Recognition of a Putative Pre-16S rRNA Nuclease by an Antibody Fv

A site that mixes greasy side chains with exposed polar groups asks a binder to cover the former while finding partners for the latter. The putative pre-16S rRNA nuclease from the Terrabacteria group posed this problem, with a loop tryptophan, the backbone of a strand and a partly hydrophobic helical surface lying close together. All structures here, like every gain, loss or lack of change in binding, were computed rather than measured.

Target sequence: MRILGIDYGNKRVGIAVSDALGWTAQPLTTLKQQGHQKLLAEIKEYIEKYQVEKIVVGMPYSMDGSRGKRAEITQAFINFLENNLAIPVEIQDERLTTSQAENILLEADLSRKDRKDVIDKVAAALILQSYLDLNN

Starting Fv: VH: QVQLKESGPGLVQPSQTLSLTCTVSGFWNVFTIINWVRQATGRGLEWMGGVQYSGRTAYNSALKSRLTITRDTSKSQVFLKMHSLQSEDTATYYCARNNWLYMDLYGTFDAWGQGTTVTVSS VL: DIQMTQSPASLSASLGETVTIECRASEDIDNYLAWYQQKPGKSPQLLIYNAAKLFTGVPSRFSGSGSGTQYSLKINSLQSEDVASYFCQHAPVNSTTFGGGTKLELK

Predicted structure:
Amino acid sequence: MRILGIDYGNKRVGIAVSDALGWTAQPLTTLKQQGHQKLLAEIKEYIEKYQVEKIVVGMPYSMDGSRGKRAEITQAFINFLENNLAIPVEIQDERLTTSQAENILLEADLSRKDRKDVIDKVAAALILQSYLDLNN
Amino acid sequence: QVQLKESGPGLVQPSQTLSLTCTVSGFWNVFTIINWVRQATGRGLEWMGGVQYSGRTAYNSALKSRLTITRDTSKSQVFLKMHSLQSEDTATYYCARNNWLYMDLYGTFDAWGQGTTVTVSS
Amino acid sequence: DIQMTQSPASLSASLGETVTIECRASEDIDNYLAWYQQKPGKSPQLLIYNAAKLFTGVPSRFSGSGSGTQYSLKINSLQSEDVASYFCQHAPVNSTTFGGGTKLELK
């Protein structure tokens, strides 16, 4: 069973995919944010290609656990996916992944020079990896 | 930049439990598995098992019944315990890192410790 | 489990020769294959990953090739520092298998 991880941003959307056994979350791609309909079409292509059976979307709670404007925007995207896809869409709290993302970006800078091109898909991989680690 | 170092006893007796520690210096994150690989003198490499940063483990089926791998991320350490040692367990023991964040290196061991030699003798 | 068969088990060659080491998988491994060098008394070092990609710092006289079930490591213009054992690896994330190794010596 493969799971797709999504980091839903204002300008860019990070995509990650799990291996078939649910061990590893791998960065896949970064998509431009061009509205829900275009993003849905692109997501459907990845669902078919990898035979994805579940989607996990990062929820950007405030550190106190409350929902701000980013969280409400993300919830609207989740509702849109639920209304247009037949597979489950689940939420992953992303509050605890921020320091891990920063450490990973530092490691990427040491081995790769193009941090901007990897940042969003790495964030998606962190969201999905956290889900896998909590639900294995 | 990442460095791994094995430590533990060099000589143990048959039937005893082997305890080894791998100390990880440098980057260790949620996309990392630390593996144990052993090599008897003049022999090939045998993967024993590994542990993810999360604590999830995988083992070589031939060794699983007597092998336990654990980790402590706060100390940057991975531990190997293997029960019921026999003379055939005499080998050099390595820890090695897999990091799947970089898709091209997926499943490979891009960093190895120097190894620690364990002799099982009566 | 996937079995990795490596040949030859040992090999003698002269300086400047080109040598090839073969690795056969029991089933299609989709280029999830790595090659390692282990010099006498040292730990293994990654040479080639993803069947054909050269790891950082590895001399360009090393190259990997193959697909499916059949893979090769080639060493062009053999140097004295290439005296080592070489291992192929099927490198999936949650289980791994090494080939039996090839011991390379100078004539």
């Amino acid at each position: 069973m493969r799971i797709l991880g999504i980091d839903y941003g204002n300008k860019r959307v990070g995509i990650a995919v799990s291996d078939a056994l649910g061990w590893t979350a791998q960065p896949l791609t970064t998509l431009k944010q061009q509205g829900h309909q275009k993003l849905l079409a692109e997501i459907k292509e990845y669902i078919e290609k990898y035979q994805v059976e579940k989607i996990v979307v990062g929820m950007p709670y405030s550190m106190d656990g409350s929902r701000g404007k980013r969280a409400e925007i993300t919830q609207a995207f989740i509702n849109f996916l639920e209304n247009n896809l037949a597979i489950p869409v689940e939420i992953q709290d992303e509050r605890l992944t921020t320091s891990q993302a920063e450490n990973i970006l530092l490691e990427a800078d040491l081995s790769r020079k193009d941090r901007k091109d990897v940042i969003d898909k790495v964030a998606a991989a962190l969201i999905l990896q956290s889900y896998l680690d909590l639900n294995n | 930049q990442v460095q791994l170092k094995e430590s533990g006893p060099g000589l143990v007796q048959p039937s005893q439990t082997l305890s080894l520690t791998c100390t990880v210096s440098g980057f260790w994150n949620v996309f990392t598995i630390i593996n144990w690989v052993r090599q008897a003198t003049g022999r090939g490499l045998e993967w024993m098992g590994g542990v993810q940063y999360s604590g999830r483990t995988a083992y070589n089926s031939a060794l699983k019944s007597r092998l336990t791998i654990t980790r402590d991320t706060s100390k940057s350490q991975v531990f190997l315990k293997m029960h019921s040692l026999q003379s055939e367990d005499t080998a050099t023991y390595y820890c090695a890192r897999n990091n799947w964040l970089y898709m091209d290196l997926y499943g490979t061991f891009d960093a190895w410790g120097q190894g620690t030699t364990v002799t099982v003798s009566s | 489990d996937i079995q990795m068969t490596q040949s030859p088990a040992s090999l003698s060659a002269s300086l400047g020769e080109t040598v090839t080491i073969e690795c056969r998988a029991s089933e299609d491994i989709d280029n999830y294959l790595a090659w390692y060098q282990q010099k006498p008394g040292k730990s293994p070092q990654l040479l080639i990953y993803n069947a054909a990609k050269l790891f950082t710092g590895v001399p360009s006289r090393f190259s990997g090739s193959g697909s499916g079930t059949q893979y090769s490591l080639k060493i062009n213009s053999l140097q004295s520092e290439d005296v080592a054992s070489y291992f192929c690896q099927h490198a999936p994330v949650n289980s791994t298998t090494f080939g039996g190794g090839t011991k390379l010596e100078l004539k």

Numbering is sequential along each chain, with H: and L: marking the antibody's heavy and light chains and target residues left unprefixed. In the starting design, the first baseline, CDR-H1 lay against the helices, CDR-H2 and CDR-L3 met Trp23, and CDR-H3 ran along the strand from Thr24 to Gln26.

Bearing H:W100H, H:M103P and H:Y106V, the binder of round 1 was predicted to bind more strongly. H:His100 preserved the tryptophan's packing on Thr24 and hydrogen bond to the Ala25 backbone, but not its bond to Gln129. H:Pro103 only grazed Gln26 and Pro27, while H:Val106 touched Gln26 without the tyrosine's hydrogen bond. These losses did not explain the gain, and no single mutation could be credited. All three entered the baseline.

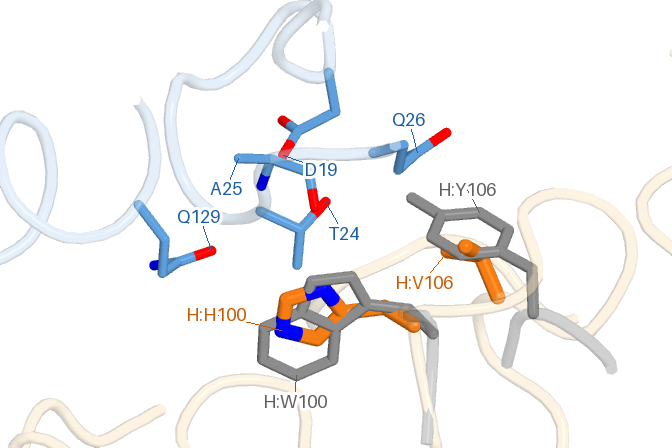
H:W100H and H:Y106V near Thr24, Ala25, Gln26 and Gln129, with old side chains gray, new ones orange and target residues blue. Only one of the repeated predictions is pictured each time, with dashes for its possible hydrogen bonds; the discussion ignores those that don't recur across predictions.

With H:R56Y in round 2, the target was expected to be held far more weakly. The arginine had hydrogen-bonded to the Gly22 backbone and lain against Trp23 and Asn136, whereas the variant could not be placed reliably. A rigid phenol probably could not reproduce the reach of the flexible, hydrogen-donating arginine, which was retained.

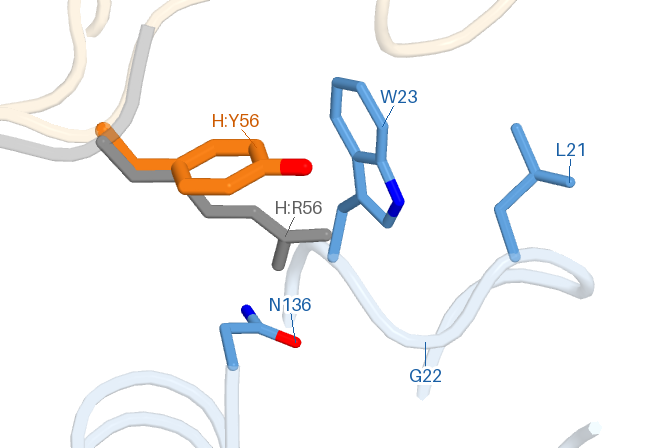
H:R56Y beside Gly22, Trp23 and Asn136.

Incorporating H:R97Y in round 3 scarcely altered predicted affinity. Neither side chain touched the target consistently, which may explain the indifference, although H:Arg56 gained a hydrogen bond to Asn136. The baseline stood.

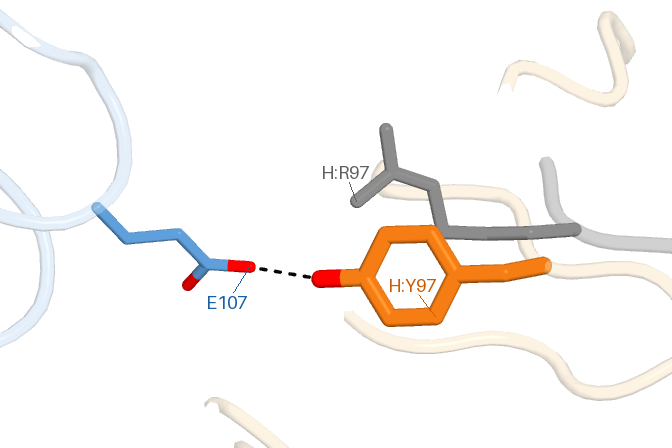
H:R97Y shown with Glu107.

In round 4, the modelled engagement of the H:F27H, H:F31L and H:R56D variant faded sharply, and it was discarded. No dependable pose emerged. Previously H:Phe27 had rested on Glu107, and H:Phe31 on Ile104, Ala125 and Leu126. Reduced hydrophobic coverage or the reversed charge at H:56 could have been responsible.

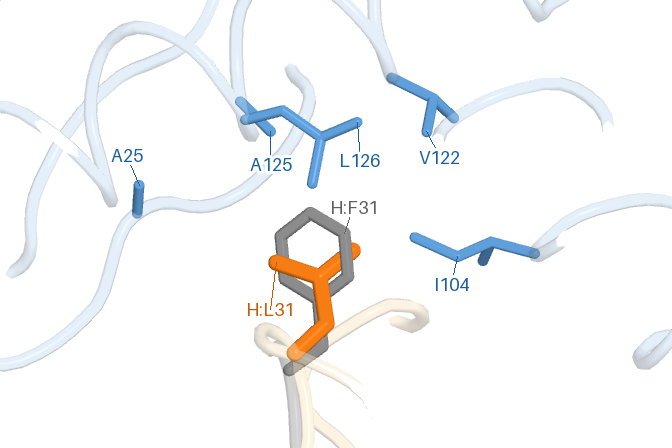
H:F31L among Ile104, Val122, Ala125 and Leu126.

H:H100N, in round 5, was computed to be strongly unfavorable. Asparagine still met Thr24 but lost the hydrogen bond to Ala25. It can donate such bonds, so the shortfall was probably one of reach or orientation. Histidine stayed.

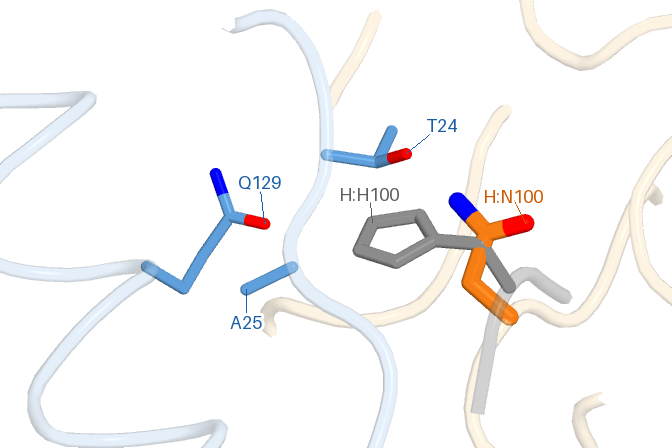
H:H100N beside Thr24, Ala25 and Gln129.

Together, H:S54N, H:L101M and H:P103A weakened predicted binding in round 6 and were dropped. H:Asn54 added a hydrogen bond to Asp133, and H:Ala103 remained marginal at Gln26 and Pro27. H:Met101, however, left the leucine's partners Pro27 and Val122 for Leu105, and H:Arg56 lost its bond to Gly22. The new bond apparently did not repay these disturbances.

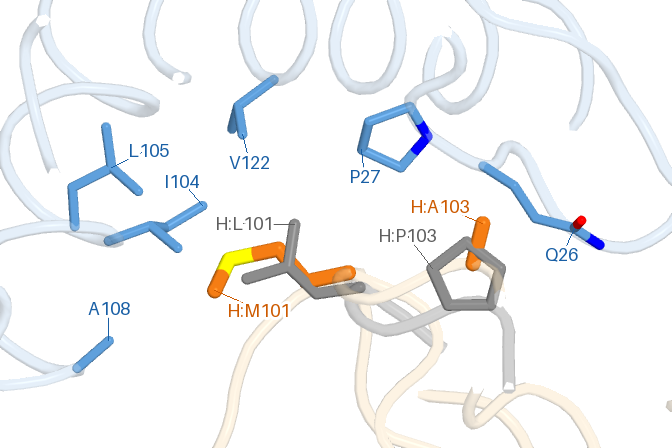
H:L101M and H:P103A near Gln26, Pro27, Leu105 and Val122.

Carrying H:N29P, the binder of round 7 bound less strongly in the model. Proline gave up the asparagine's contact with Ile104, while H:Phe27 left Glu107 and H:Leu101 left Val122. Its constrained backbone may have distorted CDR-H1. The mutation was rejected.

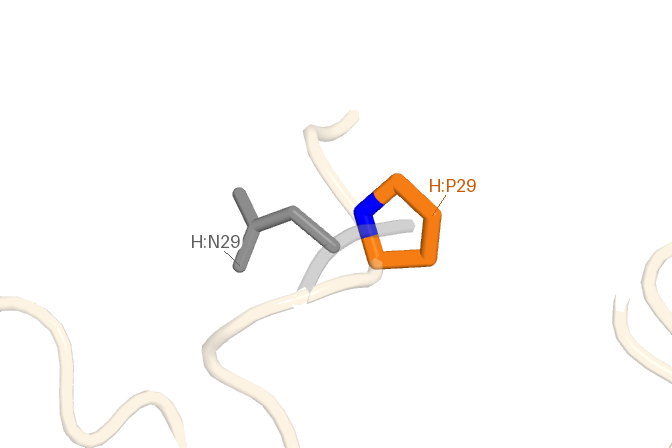
H:N29P, with the old binder laid onto the new pose and no target residue near enough to draw.

Once H:Q52L was introduced in round 8, the target was predicted to be held more tightly. Leucine surrendered the glutamine's hydrogen bond to the Trp23 backbone but kept the packing, and nearby H:Ser54 and H:Arg56 gained contacts with Asp133. A nonpolar neighbor plausibly suited the indole, being cheaper to strip of water than an amide. This became the baseline.

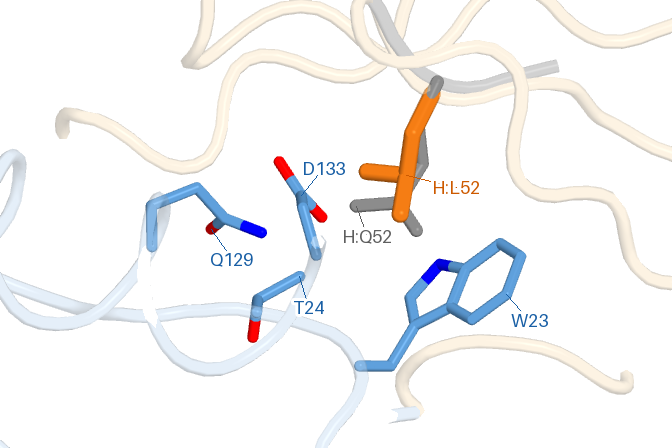
H:Q52L near Trp23, Thr24, Gln129 and Asp133.

Incorporating H:G50N in round 9 reduced computed affinity. Glycine had made no lasting contact, and asparagine merely brushed Trp23, while Asp133 lost its hydrogen bond with H:Ser54 and its salt bridge with H:Arg56. The added side chain may have crowded CDR-H2, and glycine was kept.

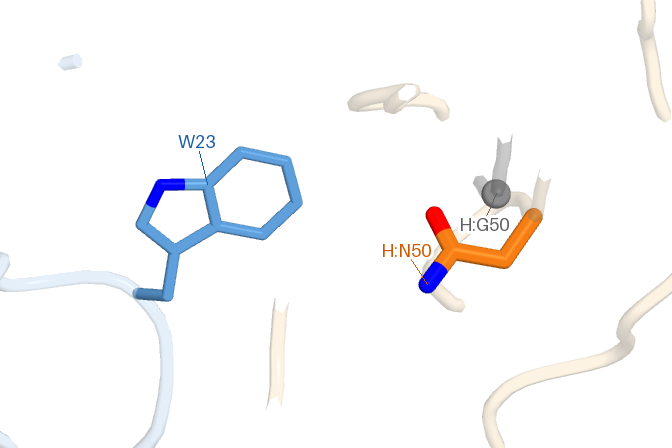
H:G50N beside Trp23.

The H:H100E variant of round 10 showed much fainter predicted engagement and was set aside. Glutamate touched Thr24 without bonding to Ala25. A carboxylate has no hydrogen to offer a backbone carbonyl, and burying its charge probably carried a further cost.

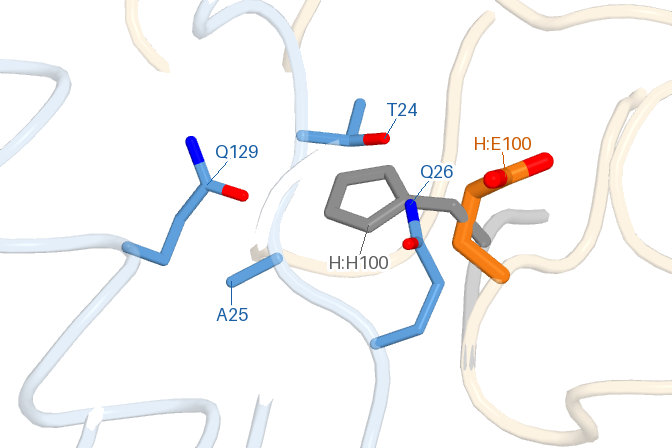
H:H100E beside Thr24, Ala25, Gln26 and Gln129.

Round 11 tested H:H100L, which was unfavorable in the calculation. Again the Thr24 contact survived and the Ala25 bond vanished. The penalty was milder than with asparagine or glutamate, perhaps because leucine buried no unpaired polar group. Histidine remained in the baseline.

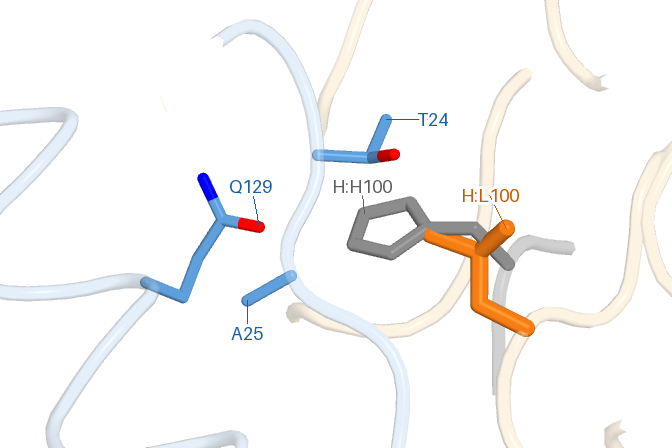
H:H100L near Thr24, Ala25 and Gln129.

In round 12, H:L52Y, H:L101N and H:P103L greatly weakened modelled binding and were not adopted. The original residues had touched Trp23, Val122 and Gln26, respectively, but the variant's pose was too uncertain to assign contacts. Extra bulk at H:52 or H:103 and polarity beside Val122 were all possible causes.

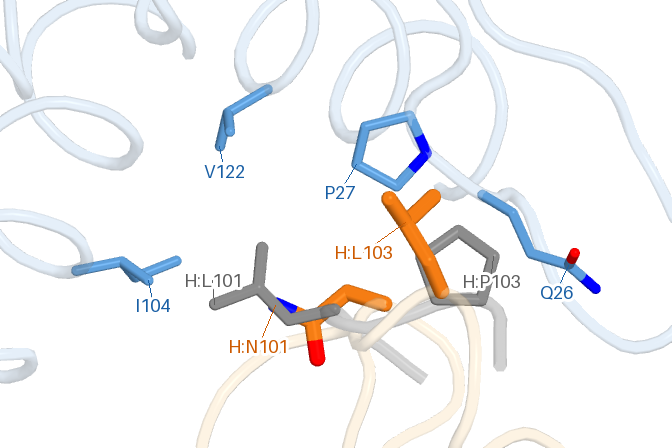
H:P103L and H:L101N near Gln26, Pro27 and Val122, with the variant laid onto the earlier design's pose.

Bearing H:F27Y, H:L52R and H:L101V, the binder of round 13 was expected to bind far less strongly. The pose shifted. H:Tyr27 reached Asn103 and Leu106 as well as Glu107, but H:Arg52 only skimmed Trp23 and Thr24, and H:Val101 exchanged Val122 for Pro27. The wider contact at H:27 seemingly did not offset the looser fit elsewhere, and the baseline was unchanged.

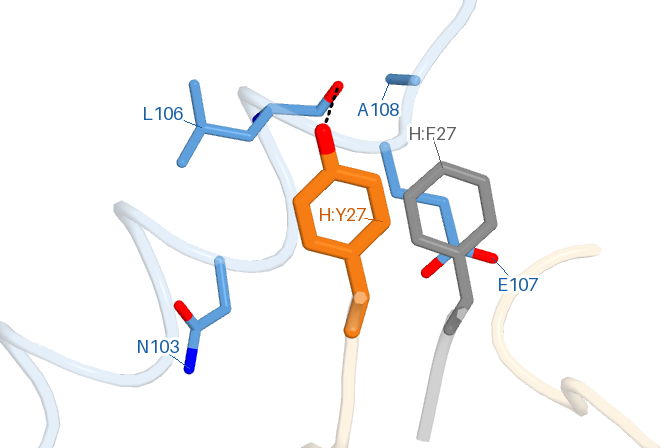
H:F27Y beside Asn103, Leu106, Glu107 and Ala108.

With L:N94M in round 14, the predicted hold on the target tightened. Both residues lay against Trp23, but a flexible, polarizable thioether probably matched the indole better than an amide did. The gain came despite the loss of the salt bridge between H:Arg56 and Asp133. Methionine joined the baseline.

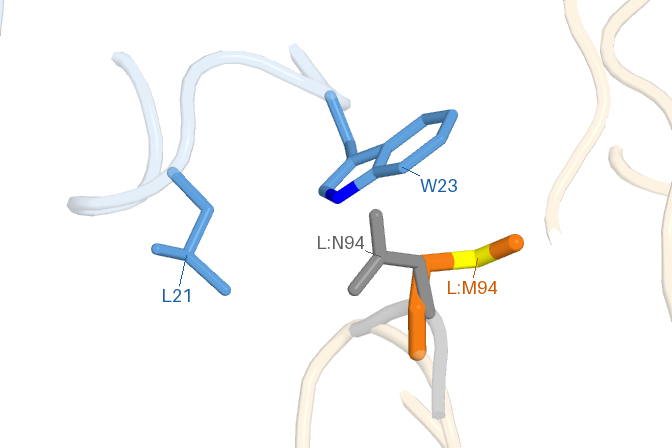
L:N94M near Leu21 and Trp23.

Incorporating H:L101Y in round 15 lowered predicted affinity. Tyrosine kept Val122 and added Pro27, but H:Phe27 lost Ile104 and Ala108, and H:Pro103 lost Pro27. The larger ring appeared to displace its neighbors, so leucine was retained.

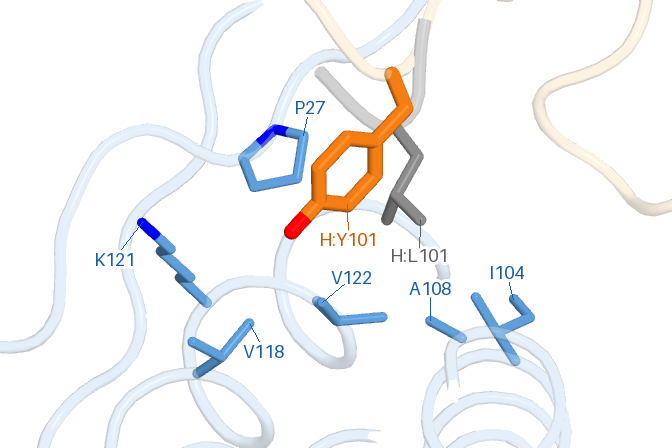
H:L101Y among Pro27, Ile104, Ala108 and Val122.

The computed engagement of the H:L52T, H:Y102Q and H:V106G variant fell steeply in round 16. Threonine still touched Trp23, but H:Gln102 lost the tyrosine's faint contact with Ala108, and H:Gly106 no longer reached Gln26. Thinner packing and a more mobile CDR-H3 may both have contributed. None of the three was kept.

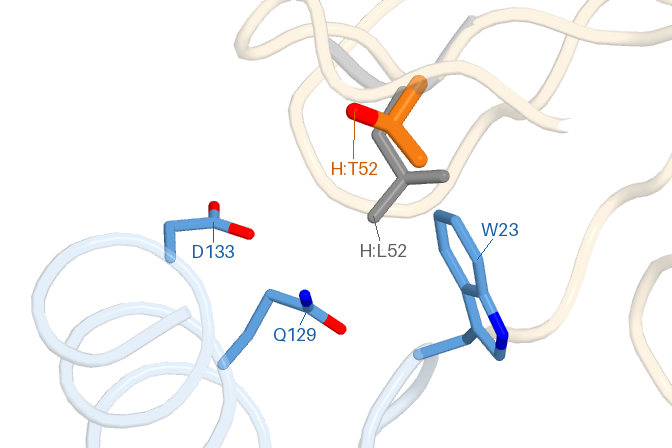
H:L52T near Trp23, Gln129 and Asp133.

H:V30N, in round 17, had essentially no predicted effect. Asparagine kept the valine's contact with Leu126 and released Gln129, suggesting that the latter contact mattered little. Valine stayed.

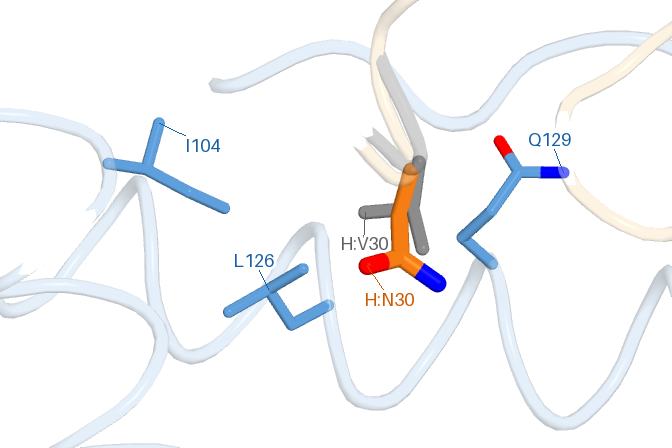
H:V30N near Ile104, Leu126 and Gln129.

The best design was thus that of round 14, carrying H:Q52L, H:W100H, H:M103P, H:Y106V and L:N94M. It was predicted to bind far better than the starting Fv, with a confidently modelled interface.

Final Fv: VH: QVQLKESGPGLVQPSQTLSLTCTVSGFWNVFTIINWVRQATGRGLEWMGGVLYSGRTAYNSALKSRLTITRDTSKSQVFLKMHSLQSEDTATYYCARNNHLYPDLVGTFDAWGQGTTVTVSS VL: DIQMTQSPASLSASLGETVTIECRASEDIDNYLAWYQQKPGKSPQLLIYNAAKLFTGVPSRFSGSGSGTQYSLKINSLQSEDVASYFCQHAPVMSTTFGGGTKLELK

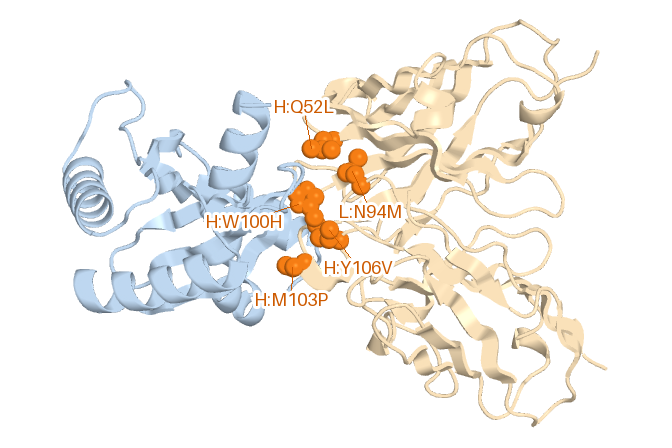
The whole final complex, with the target pale blue, the binder pale orange and side chains that differ from the start as orange spheres.

For this target, the predictions favored nonpolar side chains around Trp23, specifically leucine at H:52 and methionine at L:94, combined with well-placed hydrogen bonds to the backbone. Arginine at H:56 supplied the bond to Gly22, and a ring bearing an NH at H:100, histidine in the best design, supplied the bond to Ala25. On the helices, the preferred arrangement kept H:Phe27 and H:Phe31 over Ile104 and its neighbors and H:Leu101 against Val122, while compact H:Pro103 and H:Val106 lay against Gln26. Of these, only the leucine was tested alone.

The predictions disfavored tyrosine at H:56 or H:101, proline at H:29, asparagine in place of H:Gly50, and residues at H:100 that lost the Ala25 bond. The substitutions tried at H:30 and H:97 were tolerated, and extra contacts brought no expected advantage when they came at the expense of existing ones.